# A nanobody against the ribosomal silencing factor RsfS

Let's begin with a tryptophan. It sits in a helix late in the chain of our target, RsfS, at a site that also takes in strands and loops. We follow a nanobody against this site through successive swaps. Every structure and every effect on binding here is a prediction from modelled interfaces, not a measurement.

The target: MTTEAQVIKTQLPNPPPSVPALLASVHAALEELKAKDAVEIDVRGKSSVADYLVIASGTSTRHVKSIGDEVVRFAKDLGVMPLGVEGEREAEWVLVDLGDVIVHVMLPRVREFYALERLWTVGDQPPSSADGEQQEAG

The starting nanobody: QVQLVQSGGGLVQAGGSLRLSCAASVRLSLIASMGWYRQAPGKQRELVADINLGGNTNYADSGKGRFTISRDNAKNTVYLQMNRLKPEDTAVYYCHAELMPSPGGEAWGQGTQVTVSS

This is the structural model for those sequences.
Amino acid sequence: MTTEAQVIKTQLPNPPPSVPALLASVHAALEELKAKDAVEIDVRGKSSVADYLVIASGTSTRHVKSIGDEVVRFAKDLGVMPLGVEGEREAEWVLVDLGDVIVHVMLPRVREFYALERLWTVGDQPPSSADGEQQEAG
Amino acid sequence: QVQLVQSGGGLVQAGGSLRLSCAASVRLSLIASMGWYRQAPGKQRELVADINLGGNTNYADSGKGRFTISRDNAKNTVYLQMNRLKPEDTAVYYCHAELMPSPGGEAWGQGTQVTVSS
Repeated sequence: MTTEAQVIKTQLPNPPPSVPALLASVHAALEELKAKDAVEIDVRGKSSVADYLVIASGTSTRHVKSIGDEVVRFAKDLGVMPLGVEGEREAEWVLVDLGDVIVHVMLPRVREFYALERLWTVGDQPPSSADGEQQEAG
Repeated sequence: QVQLVQSGGGLVQAGGSLRLSCAASVRLSLIASMGWYRQAPGKQRELVADINLGGNTNYADSGKGRFTISRDNAKNTVYLQMNRLKPEDTAVYYCHAELMPSPGGEAWGQGTQVTVSS
């Protein structure tokens, strides 16, 4: 006896994977497809939309596209749906937005030209315009 | 295509305050920097303030100390708080964004008139 039941999607998603688990998933995808020169940048406390940036290179546009696809696949297997994937058409620079982690996969010449690492003032001191005496406000 | 929708502005007496808002149609994760330019009649468009992905702010001398740029990542919105306004601040204010991963990509808002009467 087969009963057709309406699939009721849960109103609340499962608890999201931890940021370390998400980072491990991203790095595993990068290693699987042999991405080059992967770096991880902690951007917490810098008024950013994410906690971490992960930047890596592919050797061709086809490779860059494949790496981006693998990052998406590994994230979905972990239960994280990408909030956006950009740049896939030209594939010189693919951006995968996973919320707490943003992944950039770039051709080396594009990566060198834009030097994304320089957009973040890497250092011990937070920006002076914040309320430096208290923890973050919301 | 990224769209920037501006709000705020209007007529205010010298010494007053206004807050400009600019909402992006995408998460701010796609925006390398976002900010404001202004153009008074007969003058070139000039930078007022911007804020980059890392939260670093940059202010033109004309508004330094009086203007504050900030952002709300949850609403994909950037704000320009303008205090102690002067008649020379009268201009059309344009929201601007530098996009990622599109090299050279940018978006502009529709413009908001700010008029400061003496």

Numbering is sequential along each chain, with no antibody scheme.

That tryptophan is target W120, and the binder meets it with L53 in CDR2. In CDR1, R27 and S29 engage target D97, while L30 lies against the target's strands, as do M100 and P101 in CDR3. Framework residues R71 and N73 hydrogen-bond to the backbone of a target loop.

## 1. L28I and A32P

With L28I and A32P, both in CDR1, the variant is a far poorer predicted binder. Binder L28 only grazes target V49, A32 has no lasting contact, and the variant finds no reliable pose. Lost contacts explain little here, though a branched isoleucine or rigid proline could distort the loop.

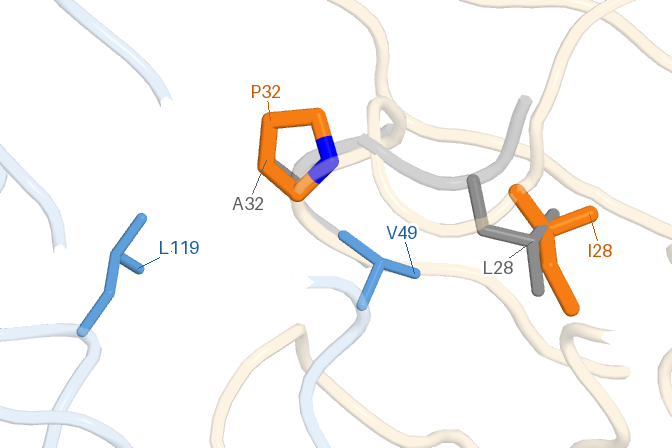
L28I and A32P overlaid on the earlier pose near target V49 and L119, with old side chains gray, new ones orange and target residues blue. Here and below, any dashes link polar atoms that lie close in one sampled model; some don't hold up in repeat predictions, and the text doesn't count them.

## 2. G54E and P101I

G54E in CDR2 and P101I in CDR3 come out far behind in the prediction. Binder G54 skims target K46, L119 and W120, while P101 rests against target E86, W93 and L95. After the swaps, the placement is uncertain. Isoleucine stays hydrophobic but lacks the ring that may hold CDR3 in shape.

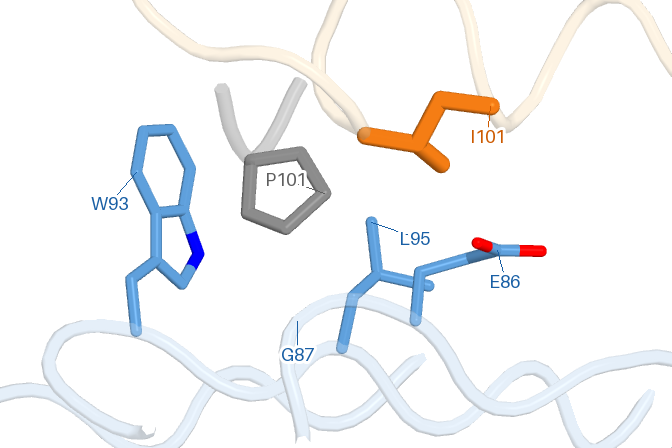
P101I overlaid on the earlier pose, with target E86, W93 and L95.

## 3. R27Q and L30P

Next, R27Q and L30P give a much poorer predicted binder, with no dependable pose. Glutamine cannot keep R27's salt bridge to target D97, and proline lacks the reach of L30, which covers target E86 and L95. Either loss could matter.

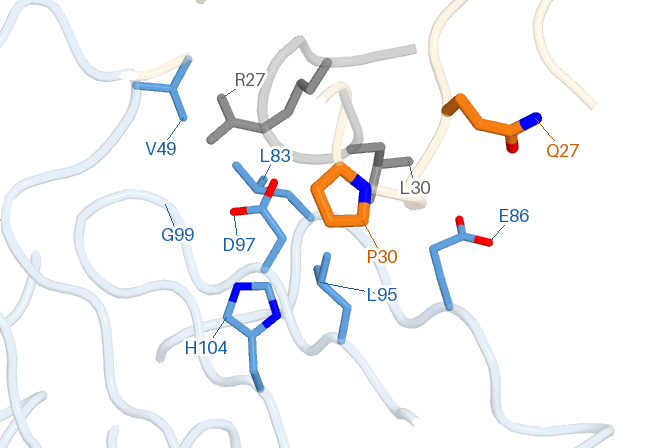
R27Q and L30P overlaid on the earlier pose, with target E86, L95 and D97.

## 4. S29N, N56L and P103A

The prediction puts S29N, N56L and P103A far behind. Binder S29 hydrogen-bonds to target D97 beside I102, N56 brushes target L119, and P103 leans on target Y114. The variant cannot be placed with confidence, and we cannot separate the swaps' effects.

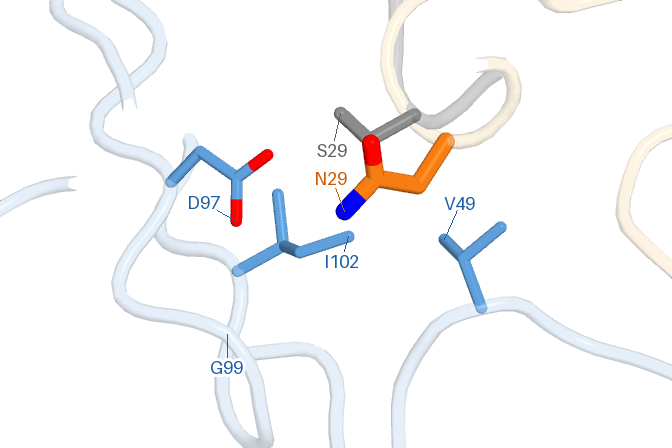
S29N overlaid on the earlier pose, with target D97 and I102.

## 5. R27S and G54V

Pairing R27S with G54V makes a far poorer predicted binder, whose pose is unresolved. Serine has neither arginine's charge for target D97 nor its length for target L83. Valine also restricts the CDR2 backbone more than glycine does.

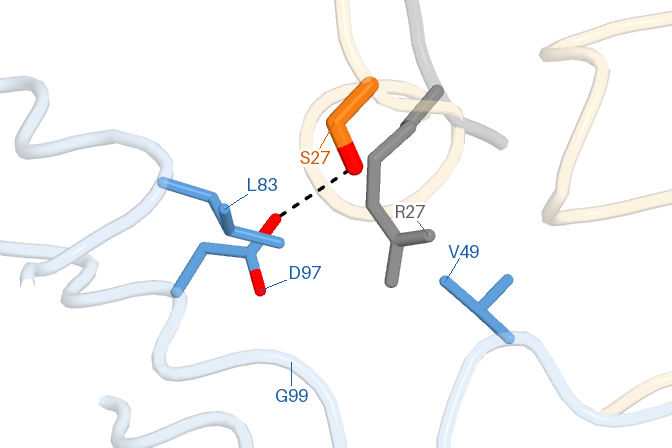
R27S, with target L83 and D97.

## 6. A32R, G54N and G104N

With A32R, G54N and G104N, the variant comes out ahead in the prediction. Binder R32 hydrogen-bonds to the backbone of target Y114, where alanine made no lasting contact. N54 bonds to the backbone of target L119 and fits against L119 and W120, which glycine only skimmed. N104, like the glycine before it, just grazes target Y114, and binder M100 picks up target L116.

The extra grip on the helical patch plausibly helps, although no swap is isolated. This becomes the best design so far.

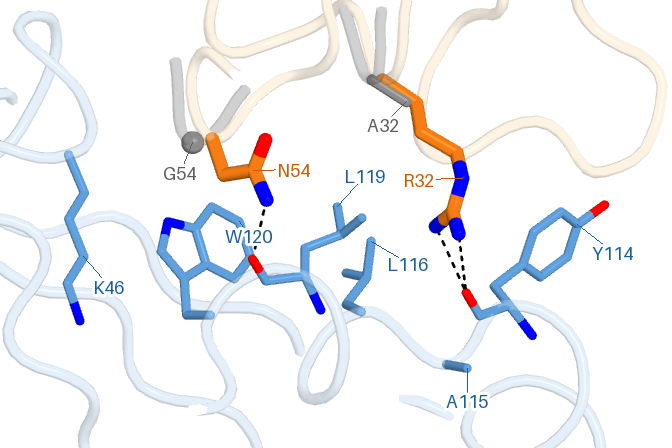
A32R and G54N, with target Y114, L119 and W120.

## 7. R27L and P101D

R27L with P101D falls far behind in the prediction, and no trustworthy pose emerges. Leucine might suit target L83, but it cannot form the salt bridge to D97. Aspartate brings a negative charge to where proline met target E86, W93 and L95, probably an unwelcome setting.

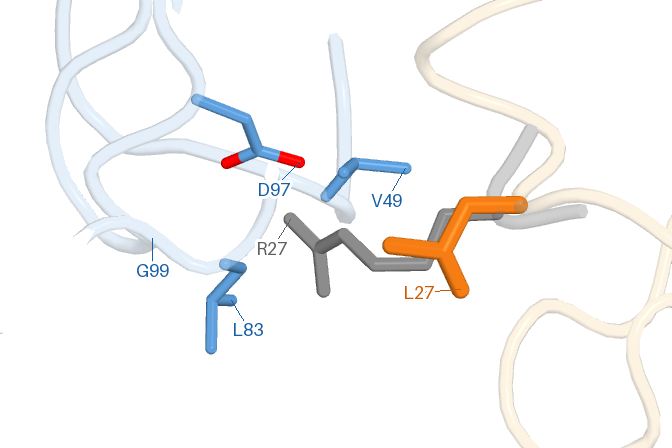
R27L overlaid on the earlier pose, with target L83 and D97.

## 8. N54W and P103M

The variant carrying N54W and P103M is a much poorer predicted binder, without a settled pose. Tryptophan replaces the asparagine bonded to target L119 and may be too bulky there. Methionine replaces the proline beside target Y114 and could loosen CDR3.

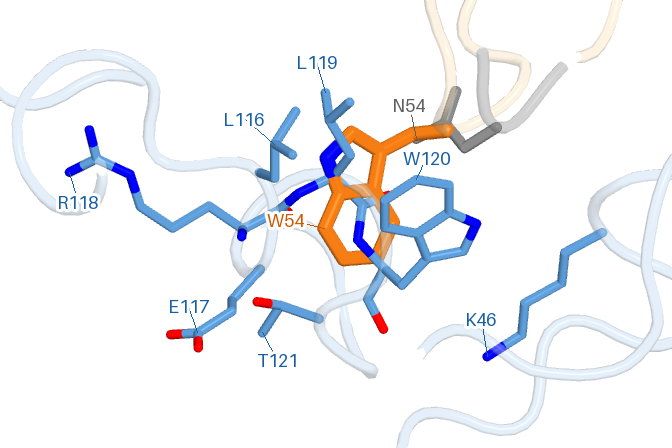
N54W overlaid on the earlier pose, with target L119 and W120.

## 9. R32L and G55N

Now R32L and G55N yield a better predicted binder. Position 32 gives up its hydrogen bond to target Y114 for a light touch on L116, and N55 grazes target K46 just as glycine did. The pose shifts: binder N73 regains a hydrogen bond to the backbone of target S48, while M100 loses target L116.

The swapped residues' contacts do not explain the gain, so the new seating may. We carry both swaps forward.

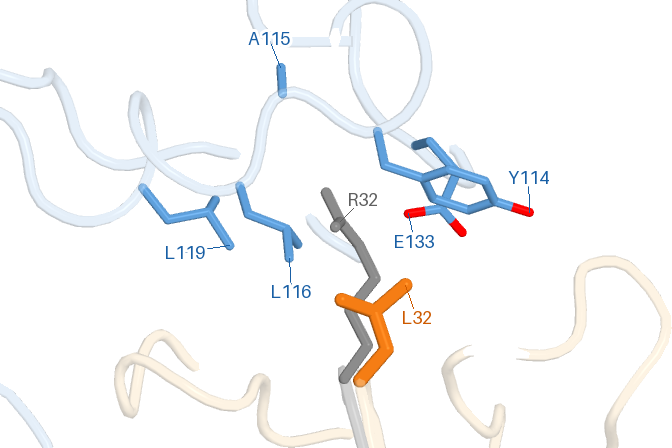
R32L, with target Y114, L116 and L119.

## 10. L28I and N56G

L28I and N56G come out far behind the best design so far in the prediction. Binder I28 presses more firmly on target V49 than leucine did, and position 56 has no lasting contact either way. But the pose moves. Binder M100 recovers target L116, while N73 loses both V49 and its bond to S48 on the target loop. A local gain may be costing a framework anchor.

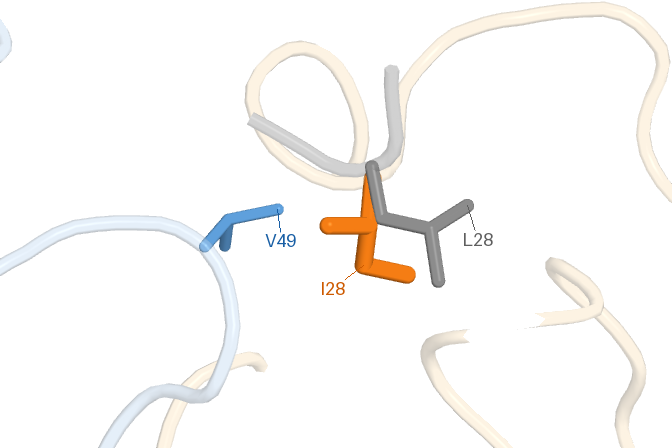
L28I, with target V49.

## 11. N56R and M100F

Introduce N56R and M100F, and we get a far poorer predicted binder with no reliable placement. Binder N56 has no lasting contact to lose, but M100 nestles among target W93, L95 and H104. A rigid ring may fit there less well than flexible methionine.

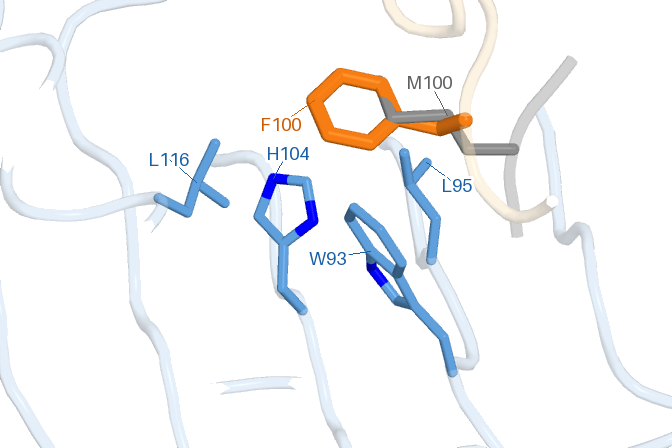
M100F, with target W93, L95 and H104.

## 12. L53Y and N54G

With L53Y and N54G, the prediction puts the variant ahead. The binder's leucine reached target L119 and W120. Tyrosine keeps those, adds the target's own L53 and H104, and hydrogen-bonds to that histidine. Meanwhile, position 54 returns to glycine, losing its bond to target L119 and most of its packing.

A ring spanning helix and strands is the likely source of the gain, though glycine may help accommodate it. This is now the best design so far.

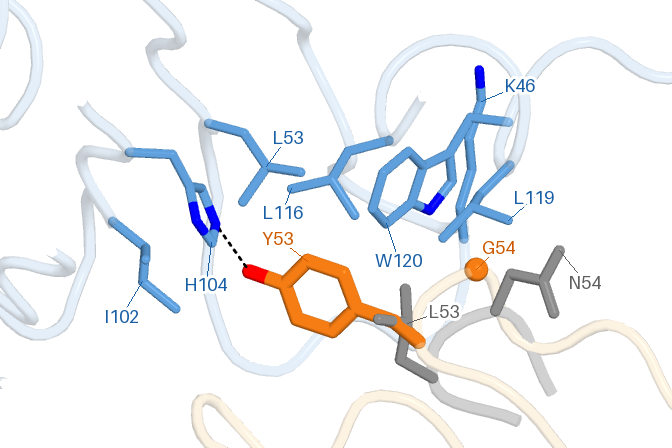
L53Y and N54G, with target L53, H104, L119 and W120.

## 13. L30I and Y53R

L30I and Y53R make a much poorer predicted binder, and the pose becomes uncertain. Arginine brings charge to the largely hydrophobic patch that binder Y53 fills. Isoleucine changes the shape presented to target E86 and L95, which may also count.

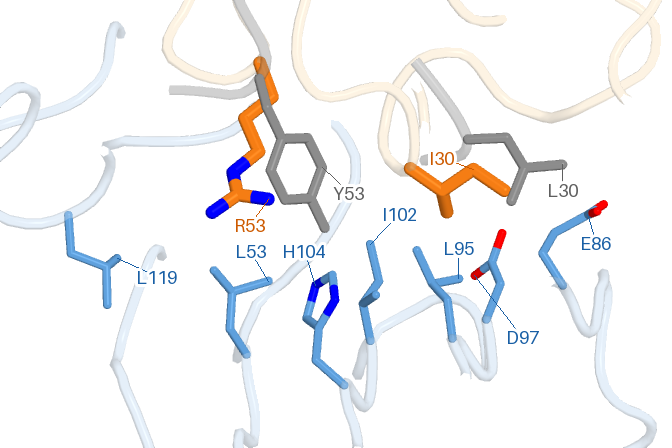
L30I and Y53R, with target E86, L95, H104 and L119.

## 14. R27Y and P101A

For R27Y with P101A, the prediction is far poorer binding and no dependable pose. Tyrosine cannot pair charges with target D97, and alanine offers target E86, W93 and L95 less surface than proline. Every replacement at these positions loses in the prediction, though always alongside another swap.

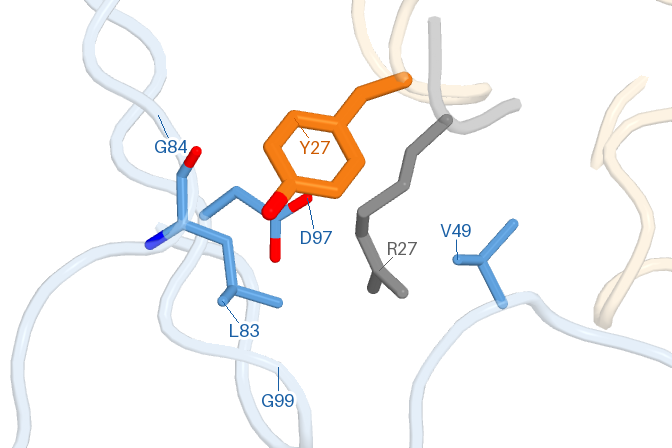
R27Y overlaid on the earlier pose, with target L83 and D97.

## 15. S29M and M100H

S29M and M100H land far behind in the prediction, with no convincing placement. Methionine lacks the hydroxyl that binder S29 offers target D97. At position 100, histidine puts a stiffer, more polar group where methionine met target W93 and H104.

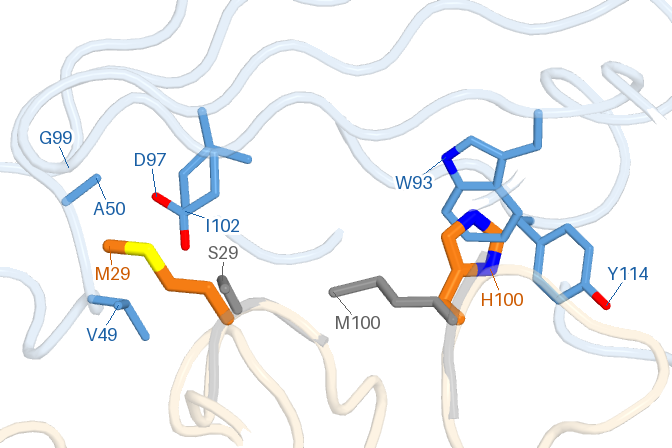
S29M and M100H overlaid on the earlier pose, with target W93, D97 and I102.

## 16. N52Q and G54S

Here N52Q and G54S produce a far poorer predicted binder. Position 52 trades a glancing contact with target L119 for one with P126, and S54 sits against target W120, which glycine only skimmed. Binder Y53, however, loses target L119. Its neighbours may be disturbing its fit, although these modest changes hardly explain so large a drop.

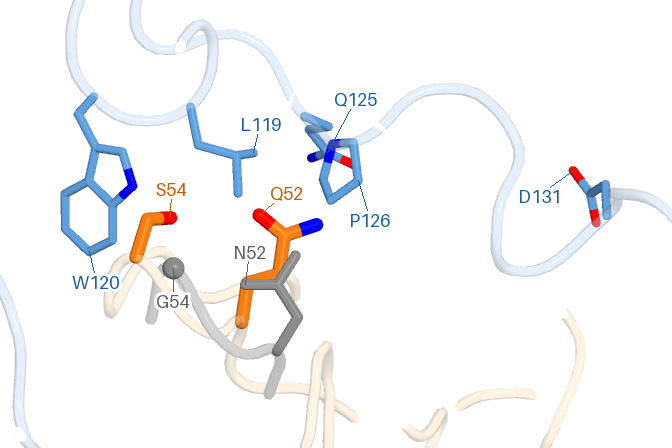
N52Q and G54S, with target L119, W120 and P126.

## 17. N52A, Y53I and P103K

Together, N52A, Y53I and P103K come out far behind in the prediction. Binder A52 moves closer to target L119, and K103 forms a salt bridge with target E86, where proline only brushed Y114. But I53 meets just target V49 and W120, giving up tyrosine's bond to H104.

The pose shifts, adding contacts for binder L32, N55 and R71, while M100 loses target H104 and P101 loses target E86 and L95. The gains apparently cannot make up for a weaker hold on the strands.

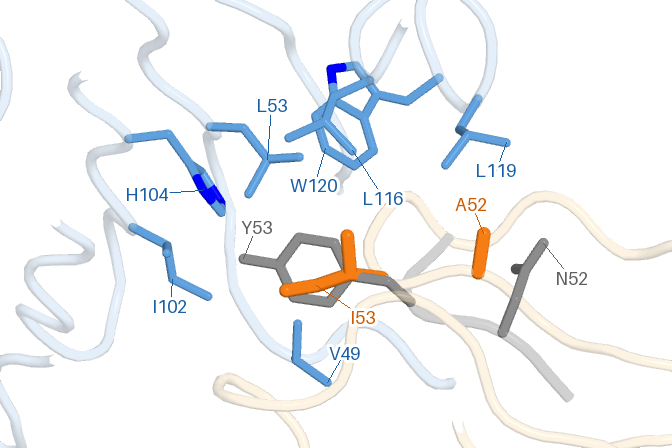
N52A and Y53I, with target V49, H104, L119 and W120.

## 18. S29W and L32H

With S29W and L32H, we have a much poorer predicted binder. Binder W29 spreads from target S47 and V49 across to I102 and W120, but lacks serine's bond to D97. H32 only grazes target Y114, which leucine lies against in the best design so far.

As the pose shifts, binder Y53 gains target L116, but N73 loses its bond to target S48 and M100 loses target H104. The large ring may be levering the binder off its anchors.

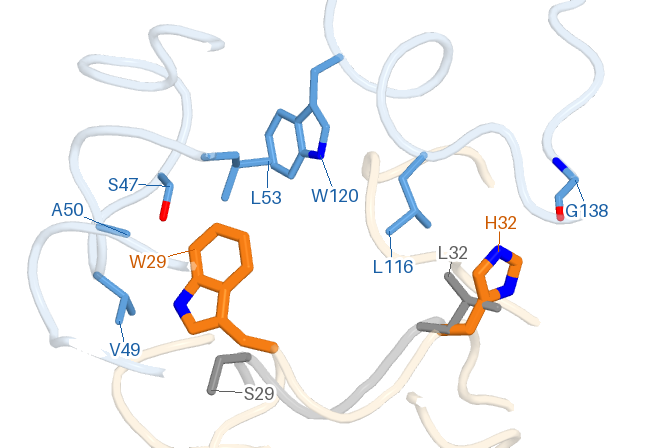
S29W and L32H, with target V49, L53, L116 and W120.

## What this target wants

The best design overall is variant 12, which differs from the start by A32L, L53Y, G55N and G104N. It is a far better predicted binder, and its interface is modelled with confidence.

Its sequence: QVQLVQSGGGLVQAGGSLRLSCAASVRLSLILSMGWYRQAPGKQRELVADINYGNNTNYADSGKGRFTISRDNAKNTVYLQMNRLKPEDTAVYYCHAELMPSPNGEAWGQGTQVTVSS

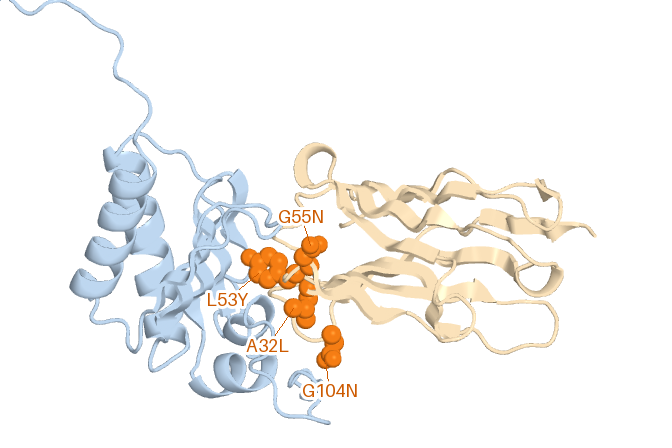
The final complex, with the target pale blue, the binder pale orange and side chains that differ from the start as orange spheres.

Since swaps come in groups, each preference is an inference. In CDR1, the predictions favor positively charged R27 and small, polar S29 for target D97, with leucines at 30 and 32 against target L95 and Y114. In CDR2, they favor Y53, its ring against target L119 and W120 and its hydroxyl at H104, with glycine next door at 54. Binder N56 adds a bond to the backbone of target L119.

On the target's strands, the predictions favor flexible M100 and compact P101 around W93. They also favor keeping the polar framework residues R71 and N73 bonded to the backbone of target S47 and S48.

They argue against removing the charge at binder position 27, enlarging 29, adding charge at 53 or 101, putting a ring at 100, or placing isoleucine or proline where they were tried in CDR1. Above all, be wary of new contacts that pull the binder away from the ones it already has.